# Antibody swaps against a Pseudomonas DUF2513 domain-containing protein

The target was a DUF2513 domain-containing protein from Pseudomonas, or possibly one domain of it: MVRDKNFAKSILQFVEMHDQSRGVNTDMAKLALINYPAMGDSFNYHLDLLVGGGYLRREFTADHAQSFLLLTWTGHDLLETL

The starting antibody Fv, numbered sequentially along each chain (H: marks heavy, L: light, and target residues have no prefix): VH: QVQLQQSDAELVKPGASVKISCKASGYILTYAADHWAKQKPEQGLEWIGYIELYNGETKYNEKFKGKATLTADKSSSTAYMQLNSLTSEDSAVYFCKRNVLFHWGQGTTLTVSS VL: DIQMTQSPASLSVSVGETVTITCRASENVDRYLAWYQQKQGKSPQLLVYAARSLLDGVPSRFSGSGSGTQYSLKINSLQSEDFGSYYCQHYAKYPPTFGGGTRLEIK

Modelled complex:
């Protein structure tokens, strides 16, 4: 997997645009940002980089069936530079 | 909110070509793909293909290769679908959808009539 | 291509009834499945994604379920604004095909 800064930016933009009280559903973000399932691995790779870097926070439901994405302060800062 | 505006309905003769546009306005994402679908009243919805606005990459449903050509102008956030060698089987409503939108464009009705 | 078989093709029901629409995929779509509602003369609108997740703003009387090759959309206590056509679509692989649709008519 190779980091694509444009794809990473689009994930941050999507979360900012569609932010709700609980954040953005991860499956909704996938639906919006991949053209077919082979891109799902690339989405997961970039999401892991953004969460691991502290730019997004991922919160799971109690049963771990779903998760929600929240844009952090440093995630907003990163988005402004990309 | 992002909104998609499609070009107006077309009435054309068999054998002609038509170019349908889909313009996004509002908050524009850097990475966007424009998808197209065809709807005939009794045959439902068919996915035609997509174009990546950022890099111009396309993917087509095999059924529509040679019929449809997708292009884009990323500076205006506008995608285009050209339909060639029109027949009455091409009469339908055509929708665009950006991969980041959950609402589609309003649809463009194409009528191919002698 | 994955073929989506949707049933019933049409249905006449009264306000207040419960409706179930089904989609069968020719192969596993692993809950990469969406449901759309389309009113006459309008574009499709997303109701459900990932088989069971409701888009924000969709009334809770709608629910999606299923896994593997079998999926359902349920409408509890049908309202007059729910008439129209319903489509499933998988997005598990290329091409992302649609079901044939269900026309829901209110008696």
């Amino acid at each position: 997997m190779v980091r694509d800064k444009n794809f990473a930016k689009s994930i941050l933009q999507f979360v900012e645009m569609h932010d709700q009280s609980r954040g953005v559903n991860t499956d909704m973000a996938k639906l919006a940002l991949i053209n077919y399932p082979a891109m799902g691995d690339s989405f997961n790779y970039h999401l892991d980089l953004l969460v691991g870097g502290g730019y997004l926070r991922r919160e799971f439901t109690a049963d771990h069936a779903q998760s929600f994405l929240l844009l952090t302060w440093t995630g907003h800062d990163l988005l402004e530079t990309l | 909110q992002v909104q998609l505006q499609q070009s107006d309905a077309e009435l054309v003769k068999p054998g002609a070509s038509v170019k349908i546009s889909c313009k996004a306005s509002g908050y524009i994402l850097t990475y966007a793909a424009d998808h197209w679908a065809k709807q005939k009243p009794e045959q439902g919805l068919e996915w035609i293909g997509y174009i990546e606005l950022y890099n111009g990459e396309t993917k087509y449903n095999e059924k529509f290769k040679g019929k449809a050509t997708l292009t884009a102008d990323k500076s205006s956030s506008t995608a285009y679908m050209q339909l060639n060698s029109l027949t009455s089987e091409d009469s339908a409503v055509y929708f665009c959808k950006r991969n980041v939108l959950f609402h589609w464009g309003q649809g463009t009705t194409l009528t191919v009539s002698s | 291509d994955i073929q989506m078989t949707q049933s019933p093709a049409s249905l006449s029901v009264s306000v207040g009834e419960t409706v179930t629409i089904t989609c069968r995929a020719s192969e596993n779509v692993d809950r990469y499945l969406a449901w759309y509602q389309q009113k006459q003369g309008k574009s499709p609108q997303l109701l459900v994604y990932a088989a069971r997740s409701l888009l924000d703003g969709v009334p809770s009387r709608f629910s999606g379920s299923g896994s593997g090759t079998q999926y359902s959309l349920k409408i509890n206590s049908l309202q007059s604004e729910d008439f129209g056509s319903y489509y499933c679509q998988h997005y598990a692989k290329y091409p992302p095909t649609f079901g044939g649709g269900t026309r829901l008519e209110i008696k």

All structures and effects on binding described here were computed, and however reasonable they seem, none was measured.

## Round 1: H:K59R/H:N99S/H:V100I

The triple swap H:K59R/H:N99S/H:V100I ranked about level with the starting design, which remained the parent, the best design so far. In CDR-H3, H:N99 had hydrogen-bonded to the backbone of target A32, whereas serine bonded to that of L31. H:V100 had rested against F14 with a backbone bond to A32; isoleucine bonded to I34 instead and lay against I34, Y36 and P37. Arginine at H:59 lost a faint contact with Y36. The pose shifted and some CDR-H1 contacts disappeared, so gains and losses may have cancelled.

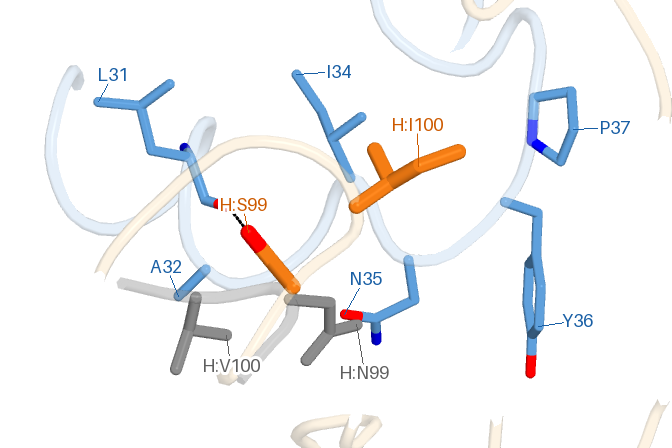
H:V100I and H:N99S near target L31, A32 and I34 to P37, with the old binder laid onto the new pose, old side chains gray, new ones orange and target residues blue. Here and below, any dashes link polar atoms that lie close in one sampled model; the text goes by what most predictions agree on, which may be fewer bonds.

## Round 2: L:S53N/L:P96L

L:S53N/L:P96L was predicted to stabilize the complex and became the parent. In CDR-L2, L:S53 had grazed target N25 and Q66, and asparagine grazed D27 and Q66. Position L:96 made no lasting contact in either form. Elsewhere, H:Y31 gained a hydrogen bond to D4 and L:Y94 to the N35 backbone, while H:H35 lost its bond to N35. The benefit may have been indirect and could not be assigned to either swap.

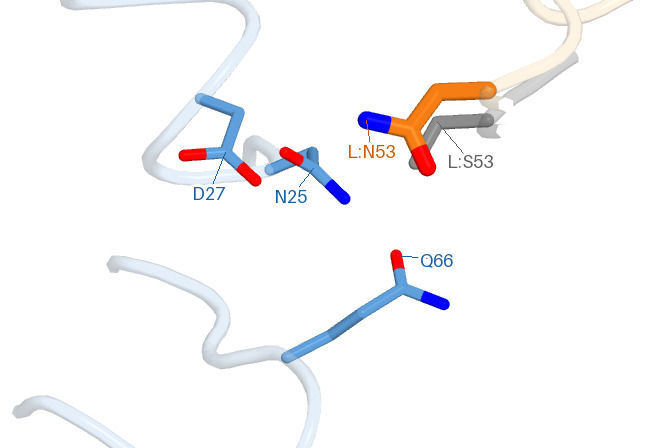
L:S53N beside target N25, D27 and Q66.

## Round 3: H:A32N/L:Y94L

With H:A32N/L:Y94L the design ranked better, and both swaps were kept. In CDR-L3, L:Y94 had touched N35 and Y36 and bonded to the N35 backbone; leucine retained only the Y36 contact. Meanwhile H:H35 recovered its bond to N35, and H:Y50 met Y36. A smaller side chain may have let the heavy chain settle against this target loop, though H:A32N, itself out of contact, could also have contributed.

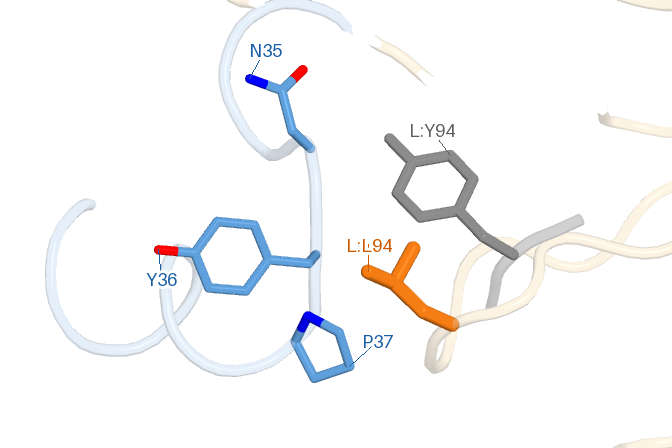
L:Y94L with target N35, Y36 and P37.

## Round 4: L:Y32E

The single swap L:Y32E ranked better and was carried forward. Neither residue at this CDR-L1 position held a steady target contact. Target K30 lay nearby, so charge attraction to the glutamate was one possible reason. Across the interface, H:A33 gained a backbone hydrogen bond to N35, and H:L29 moved from Q13 and F14 to L33.

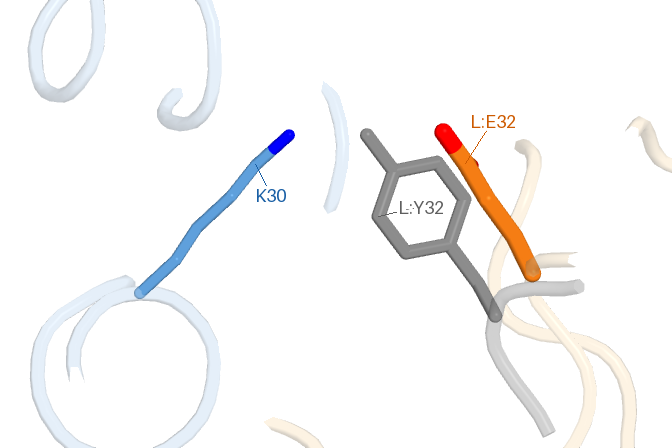
L:Y32E and target K30.

## Round 5: L:V29I

L:V29I left the ranking essentially unchanged and was not kept. Neither valine nor the slightly larger isoleucine engaged the target from this CDR-L1 position.

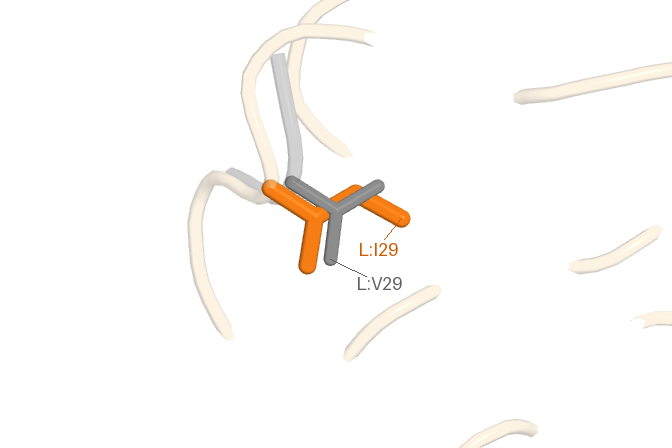
L:V29I, with no target residue near enough to draw.

## Round 6: L:Y49L/L:D56T

The pair L:Y49L/L:D56T was predicted to destabilize the complex, so the parent stood. The framework residue L:Y49 had spread across N25, D27, M28 and L31, and the shorter leucine no longer reached N25. Threonine at L:56 lost the aspartate's hydrogen bond to Q20. Either loss could have outweighed a new bond between L:N53 and D27.

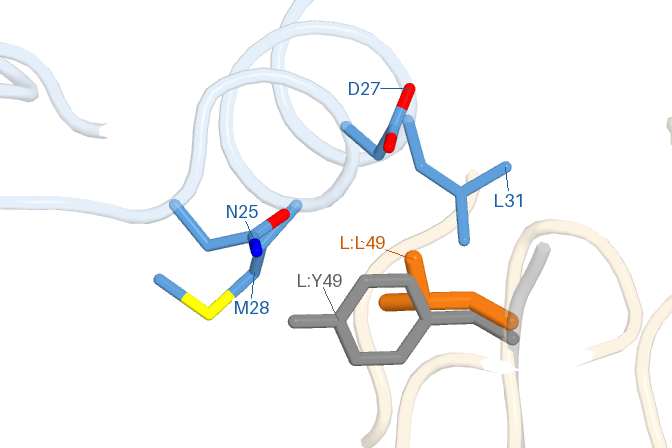
L:Y49L against target N25, D27, M28 and L31.

## Round 7: H:V100L/H:L101G/L:A92S

H:V100L/H:L101G/L:A92S ranked better and supplied the new parent. H:V100 had contacted I34 and Y36. Leucine extended that patch to L31 and P37 and formed backbone-to-backbone hydrogen bonds with L31 and I34. Next door, glycine replaced the side-chain contact of H:L101 with a backbone bond to L31, while H:F102 drew away from L31 and A32.

Glycine's small size and flexibility plausibly let CDR-H3 approach the target backbone and seat the leucine among hydrophobic groups. Position L:92 only brushed P37 before and after, but no swap was tested alone.

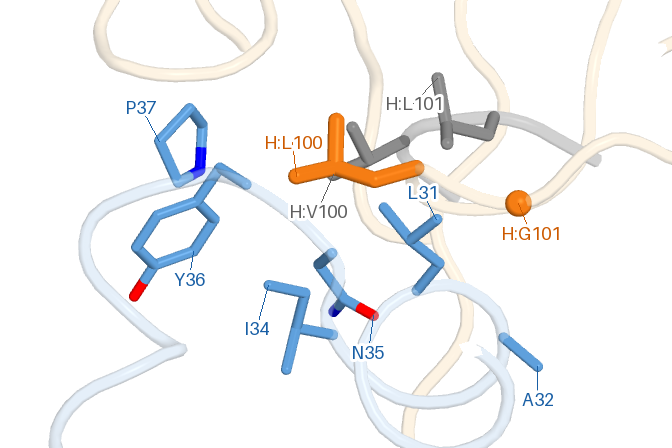
H:V100L and H:L101G with target L31, A32 and I34 to P37.

## Round 8: H:D34I/H:E57N

No clear change in rank followed H:D34I/H:E57N, and the parent was retained. Neither position had a persistent target contact before or after, which suggested that these negative charges mattered little to recognition.

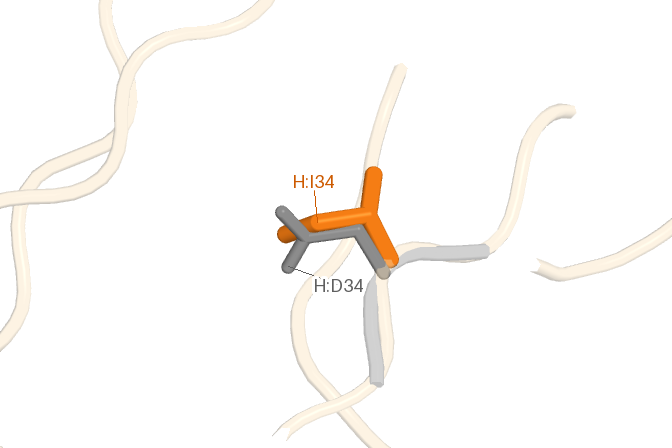
H:D34I, with no target residue within drawing range.

## Round 9: H:I28T/H:D34I/L:V29I

The combination H:I28T/H:D34I/L:V29I ranked worse and was dropped. H:I28 had made no steady contact, and threonine just skimmed Q13 and M17; the other positions stayed off the target. H:Y27 lost M17 and H:L100 lost its backbone bond to L31, although H:R98 gained a bond to the A32 backbone. Because the other swaps had appeared in neutral rounds, suspicion fell on H:I28T, but a combined effect remained possible.

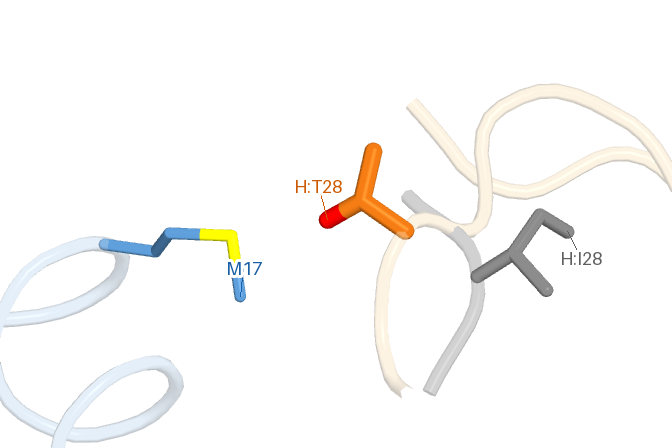
H:I28T near target M17.

## Round 10: H:Y31H/H:G101F

H:Y31H/H:G101F was predicted to destabilize the complex strongly and was discarded. In CDR-H1, H:Y31 had hydrogen-bonded to D4 and nestled against D4, N6, F7 and M39. Histidine kept the bond but covered only N6 and F7. Phenylalanine at H:101 exchanged glycine's backbone bond to L31 for a side-chain contact. Reduced coverage at H:31, bulk at H:101 or both could have been responsible.

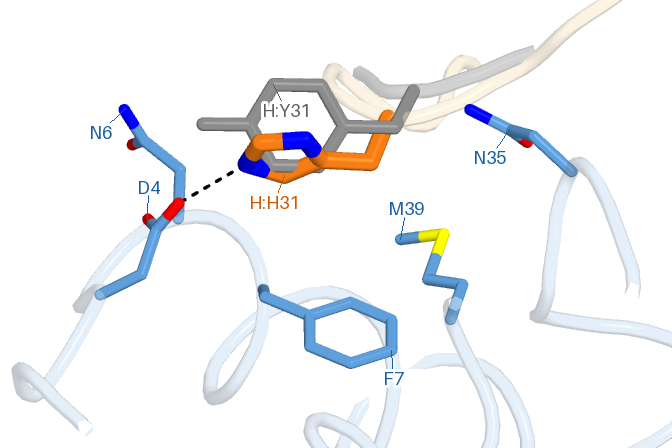
H:Y31H among target D4, N6, F7, N35 and M39.

## Round 11: H:L100P/H:F102L

The design carrying H:L100P/H:F102L ranked far worse, leaving the parent in place. Proline gave up the leucine's whole hydrophobic patch and its backbone bonds to L31 and I34, and merely grazed A32. Proline has no amide hydrogen to donate and restricts the backbone, so it probably suited this loop poorly. Leucine at H:102 kept M28 and added A32, though its share in the outcome was unresolved. H:Y31 also lost its hold on D4.

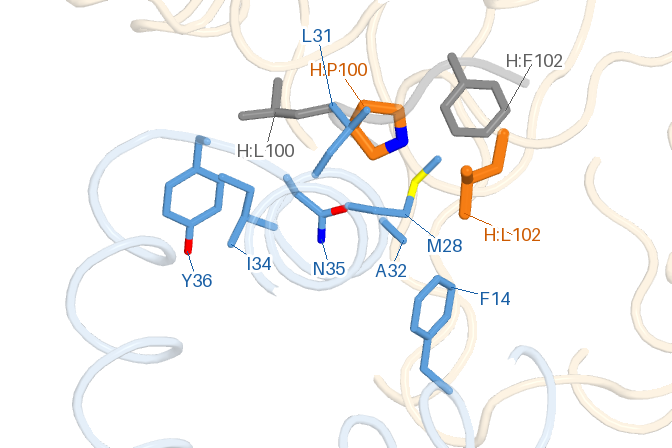
H:L100P and H:F102L with target F14, M28, L31, A32 and I34 to Y36.

## Round 12: H:Y31M/H:Y50H

A large destabilization was predicted for H:Y31M/H:Y50H, and neither swap was kept. Methionine at H:31 still touched N6 and F7 and made a backbone bond to S10, but lost D4 and M39. Histidine at H:50 preserved the tyrosine's contact with Y36. Together with round 10, this suggested that the site favored tyrosine's broad ring and polar tip at H:31, although each test included a second swap.

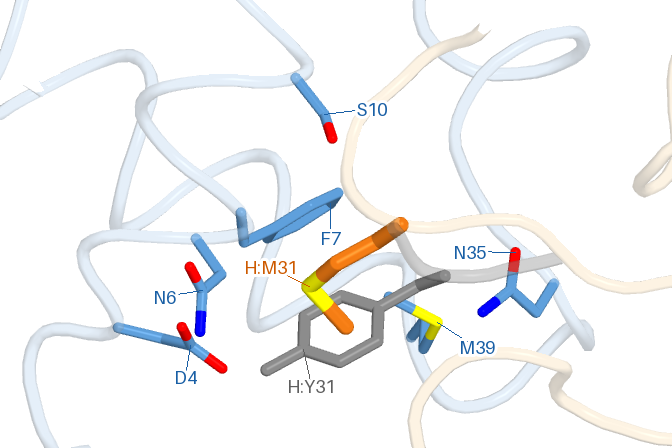
H:Y31M with target D4, N6, F7, S10 and M39.

## Round 13: H:E52V

On its own, H:E52V ranked far worse and was set aside. The CDR-H2 glutamate had hydrogen-bonded to target N35, whose amide offers donors to a carboxylate. Short, nonpolar valine could not accept such a bond and scarcely reached N35. H:L100 also lost its backbone bond to L31, and a new backbone bond from H:A33 to N35 evidently did not compensate. Here the penalty could be traced to one swap, with the lost polar pairing a likely cause.

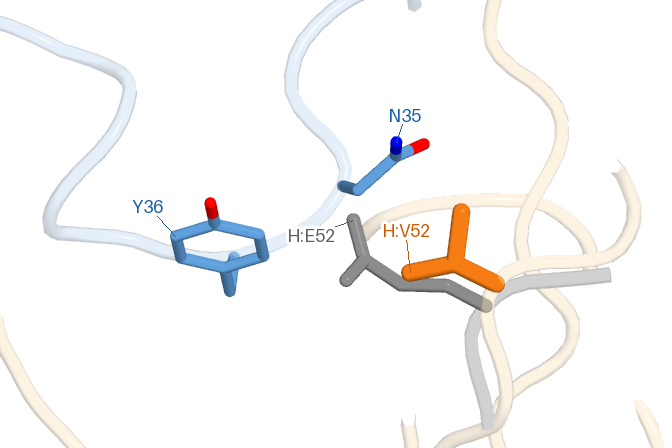
H:E52V beside target N35 and Y36.

## Round 14: H:L100I/H:G101A

H:L100I/H:G101A came out about even with the parent and did not replace it. Isoleucine kept L31, I34 and Y36 but not P37, and alanine touched L31. The backbone bonds at both positions disappeared, while H:F102 regained L31 and A32 and H:A33 bonded to N35. Those CDR-H3 backbone bonds therefore seemed replaceable when an aliphatic residue and a small neighbor allowed other contacts to form.

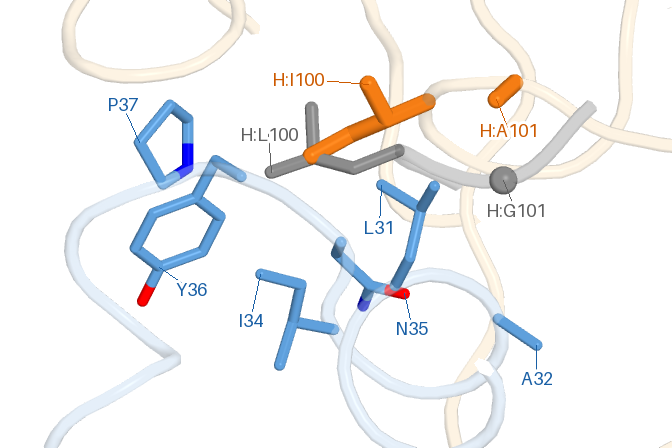
H:L100I and H:G101A alongside target L31, A32 and I34 to P37.

## Round 15: L:Y49L/L:Y91M

The swaps L:Y49L/L:Y91M ranked far worse and were not adopted. In this parent L:Y49 hydrogen-bonded to N25; leucine lost that bond and the contacts with N25 and D27, keeping M28 and L31. L:Y91 had leaned on target L31, whereas methionine only skimmed L31 and P37. H:N99 also lost its bond to A32. The penalty exceeded that of round 6, hinting at a role for the L:Y91 ring, although both the parent and the accompanying swap differed.

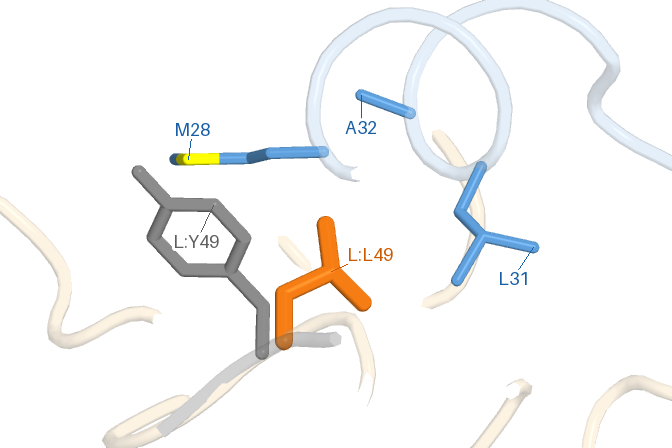
L:Y49L near target M28, L31 and A32, with the old binder laid onto the new pose.

## Round 16: H:Y27T/H:L100F

H:Y27T/H:L100F was predicted to destabilize the complex greatly, and the parent stayed. Threonine at H:27 still met M17, and phenylalanine touched the same residues as H:L100, but the backbone bonds of H:100 and H:101 were lost. Round 14 had tolerated that loss, so it was an incomplete explanation. The rigid ring may have fitted less well, or threonine may have covered M17 less fully than tyrosine.

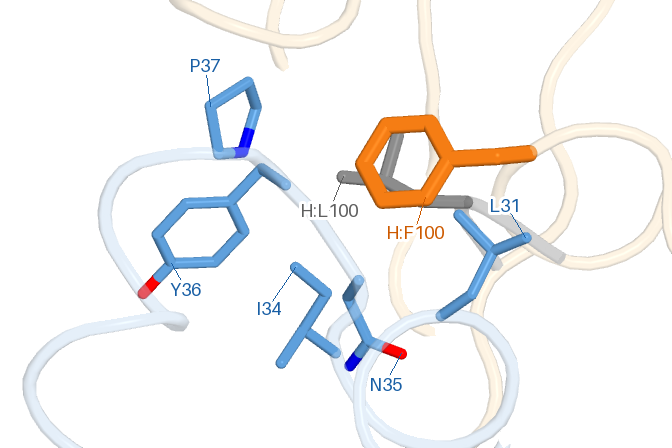
H:L100F against target L31 and I34 to P37.

## Round 17: L:E32D/L:Y49E

With L:E32D/L:Y49E the design ranked far worse and was abandoned. Glutamate at L:49 retained M28 and L31 but lost D27 and N25, including the hydrogen bond. It also brought a negative charge near acidic D27 and hydrophobic side chains, probably an unfavorable setting. At L:32, the shorter aspartate lost the glutamate's faint contact with K30.

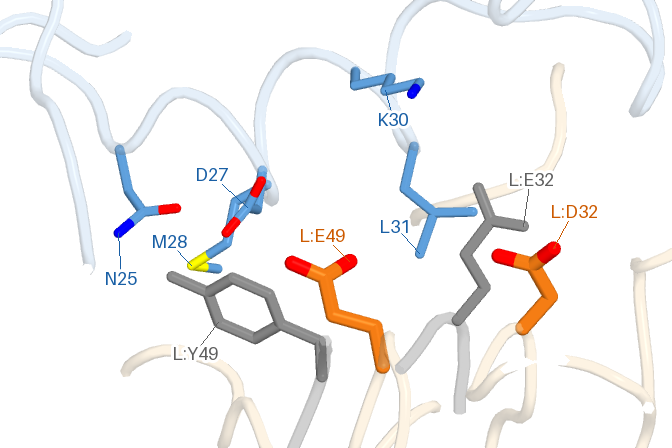
L:Y49E and L:E32D with target N25, D27, M28, K30 and L31.

## Round 18: H:Y27Q/H:E52R

H:Y27Q/H:E52R ranked far worse than the parent, which was retained. Glutamine at H:27 preserved contact with M17. Arginine at H:52 lost the hydrogen bond to N35 and only brushed Y36 and M39. As in round 13, new backbone bonds from CDR-H1 to N35 did not rescue the design. This fitted a preference for glutamate at H:52, though losing the H:Y27 ring may have added to the cost.

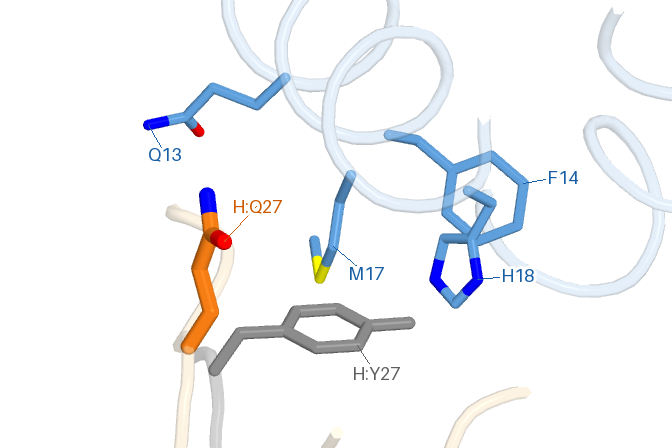
H:Y27Q near target Q13, F14, M17 and H18.

## The resulting design

The best design overall came from round 7 and ranked far better than the start, with a confidently predicted interface. It carried H:A32N/H:V100L/H:L101G and L:Y32E/L:S53N/L:A92S/L:Y94L/L:P96L.

Its sequence was: VH: QVQLQQSDAELVKPGASVKISCKASGYILTYNADHWAKQKPEQGLEWIGYIELYNGETKYNEKFKGKATLTADKSSSTAYMQLNSLTSEDSAVYFCKRNLGFHWGQGTTLTVSS VL: DIQMTQSPASLSVSVGETVTITCRASENVDRELAWYQQKQGKSPQLLVYAARNLLDGVPSRFSGSGSGTQYSLKINSLQSEDFGSYYCQHYSKLPLTFGGGTRLEIK

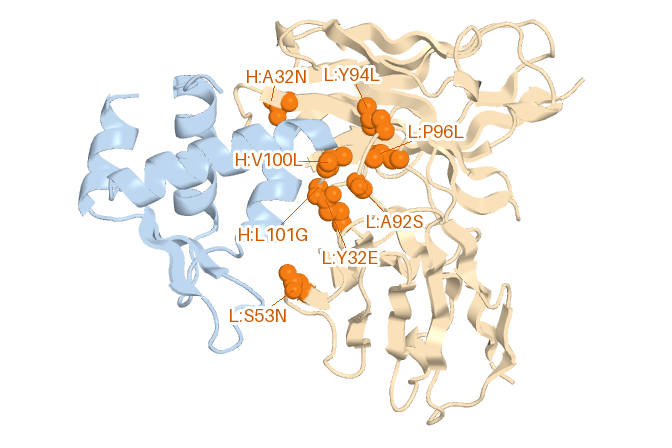
The whole final complex, with the target pale blue, the binder pale orange and side chains that differ from the start as orange spheres.

## What the predictions favored

At the center, the predictions favored a branched aliphatic side chain at H:100 against target L31, I34 and Y36, followed by a small residue at H:101. Leucine with glycine and isoleucine with alanine served about equally. Beside them, H:N99 bonded to the A32 backbone and H:F102 covered M28.

The clearest polar preference was glutamate at H:52, paired with N35. Tyrosine appeared favored at H:31, spanning D4, N6, F7 and M39, and at L:49, spanning N25, D27, M28 and L31; each combined a broad surface with a hydrogen bond. The rings of H:Y27 on M17 and L:Y91 on L31 also looked worth keeping, although all evidence for these tyrosines came from combined swaps. At the edge, glutamate was preferred to tyrosine at L:32 near K30, while L:N53 near D27 and L:L94 near P37 arrived in favorable pairs.

The changes to avoid were those found in designs predicted to be much less stable: valine or arginine at H:52, proline or phenylalanine at H:100, a bulky ring at H:101, and replacement of the tyrosines at H:31 and L:49.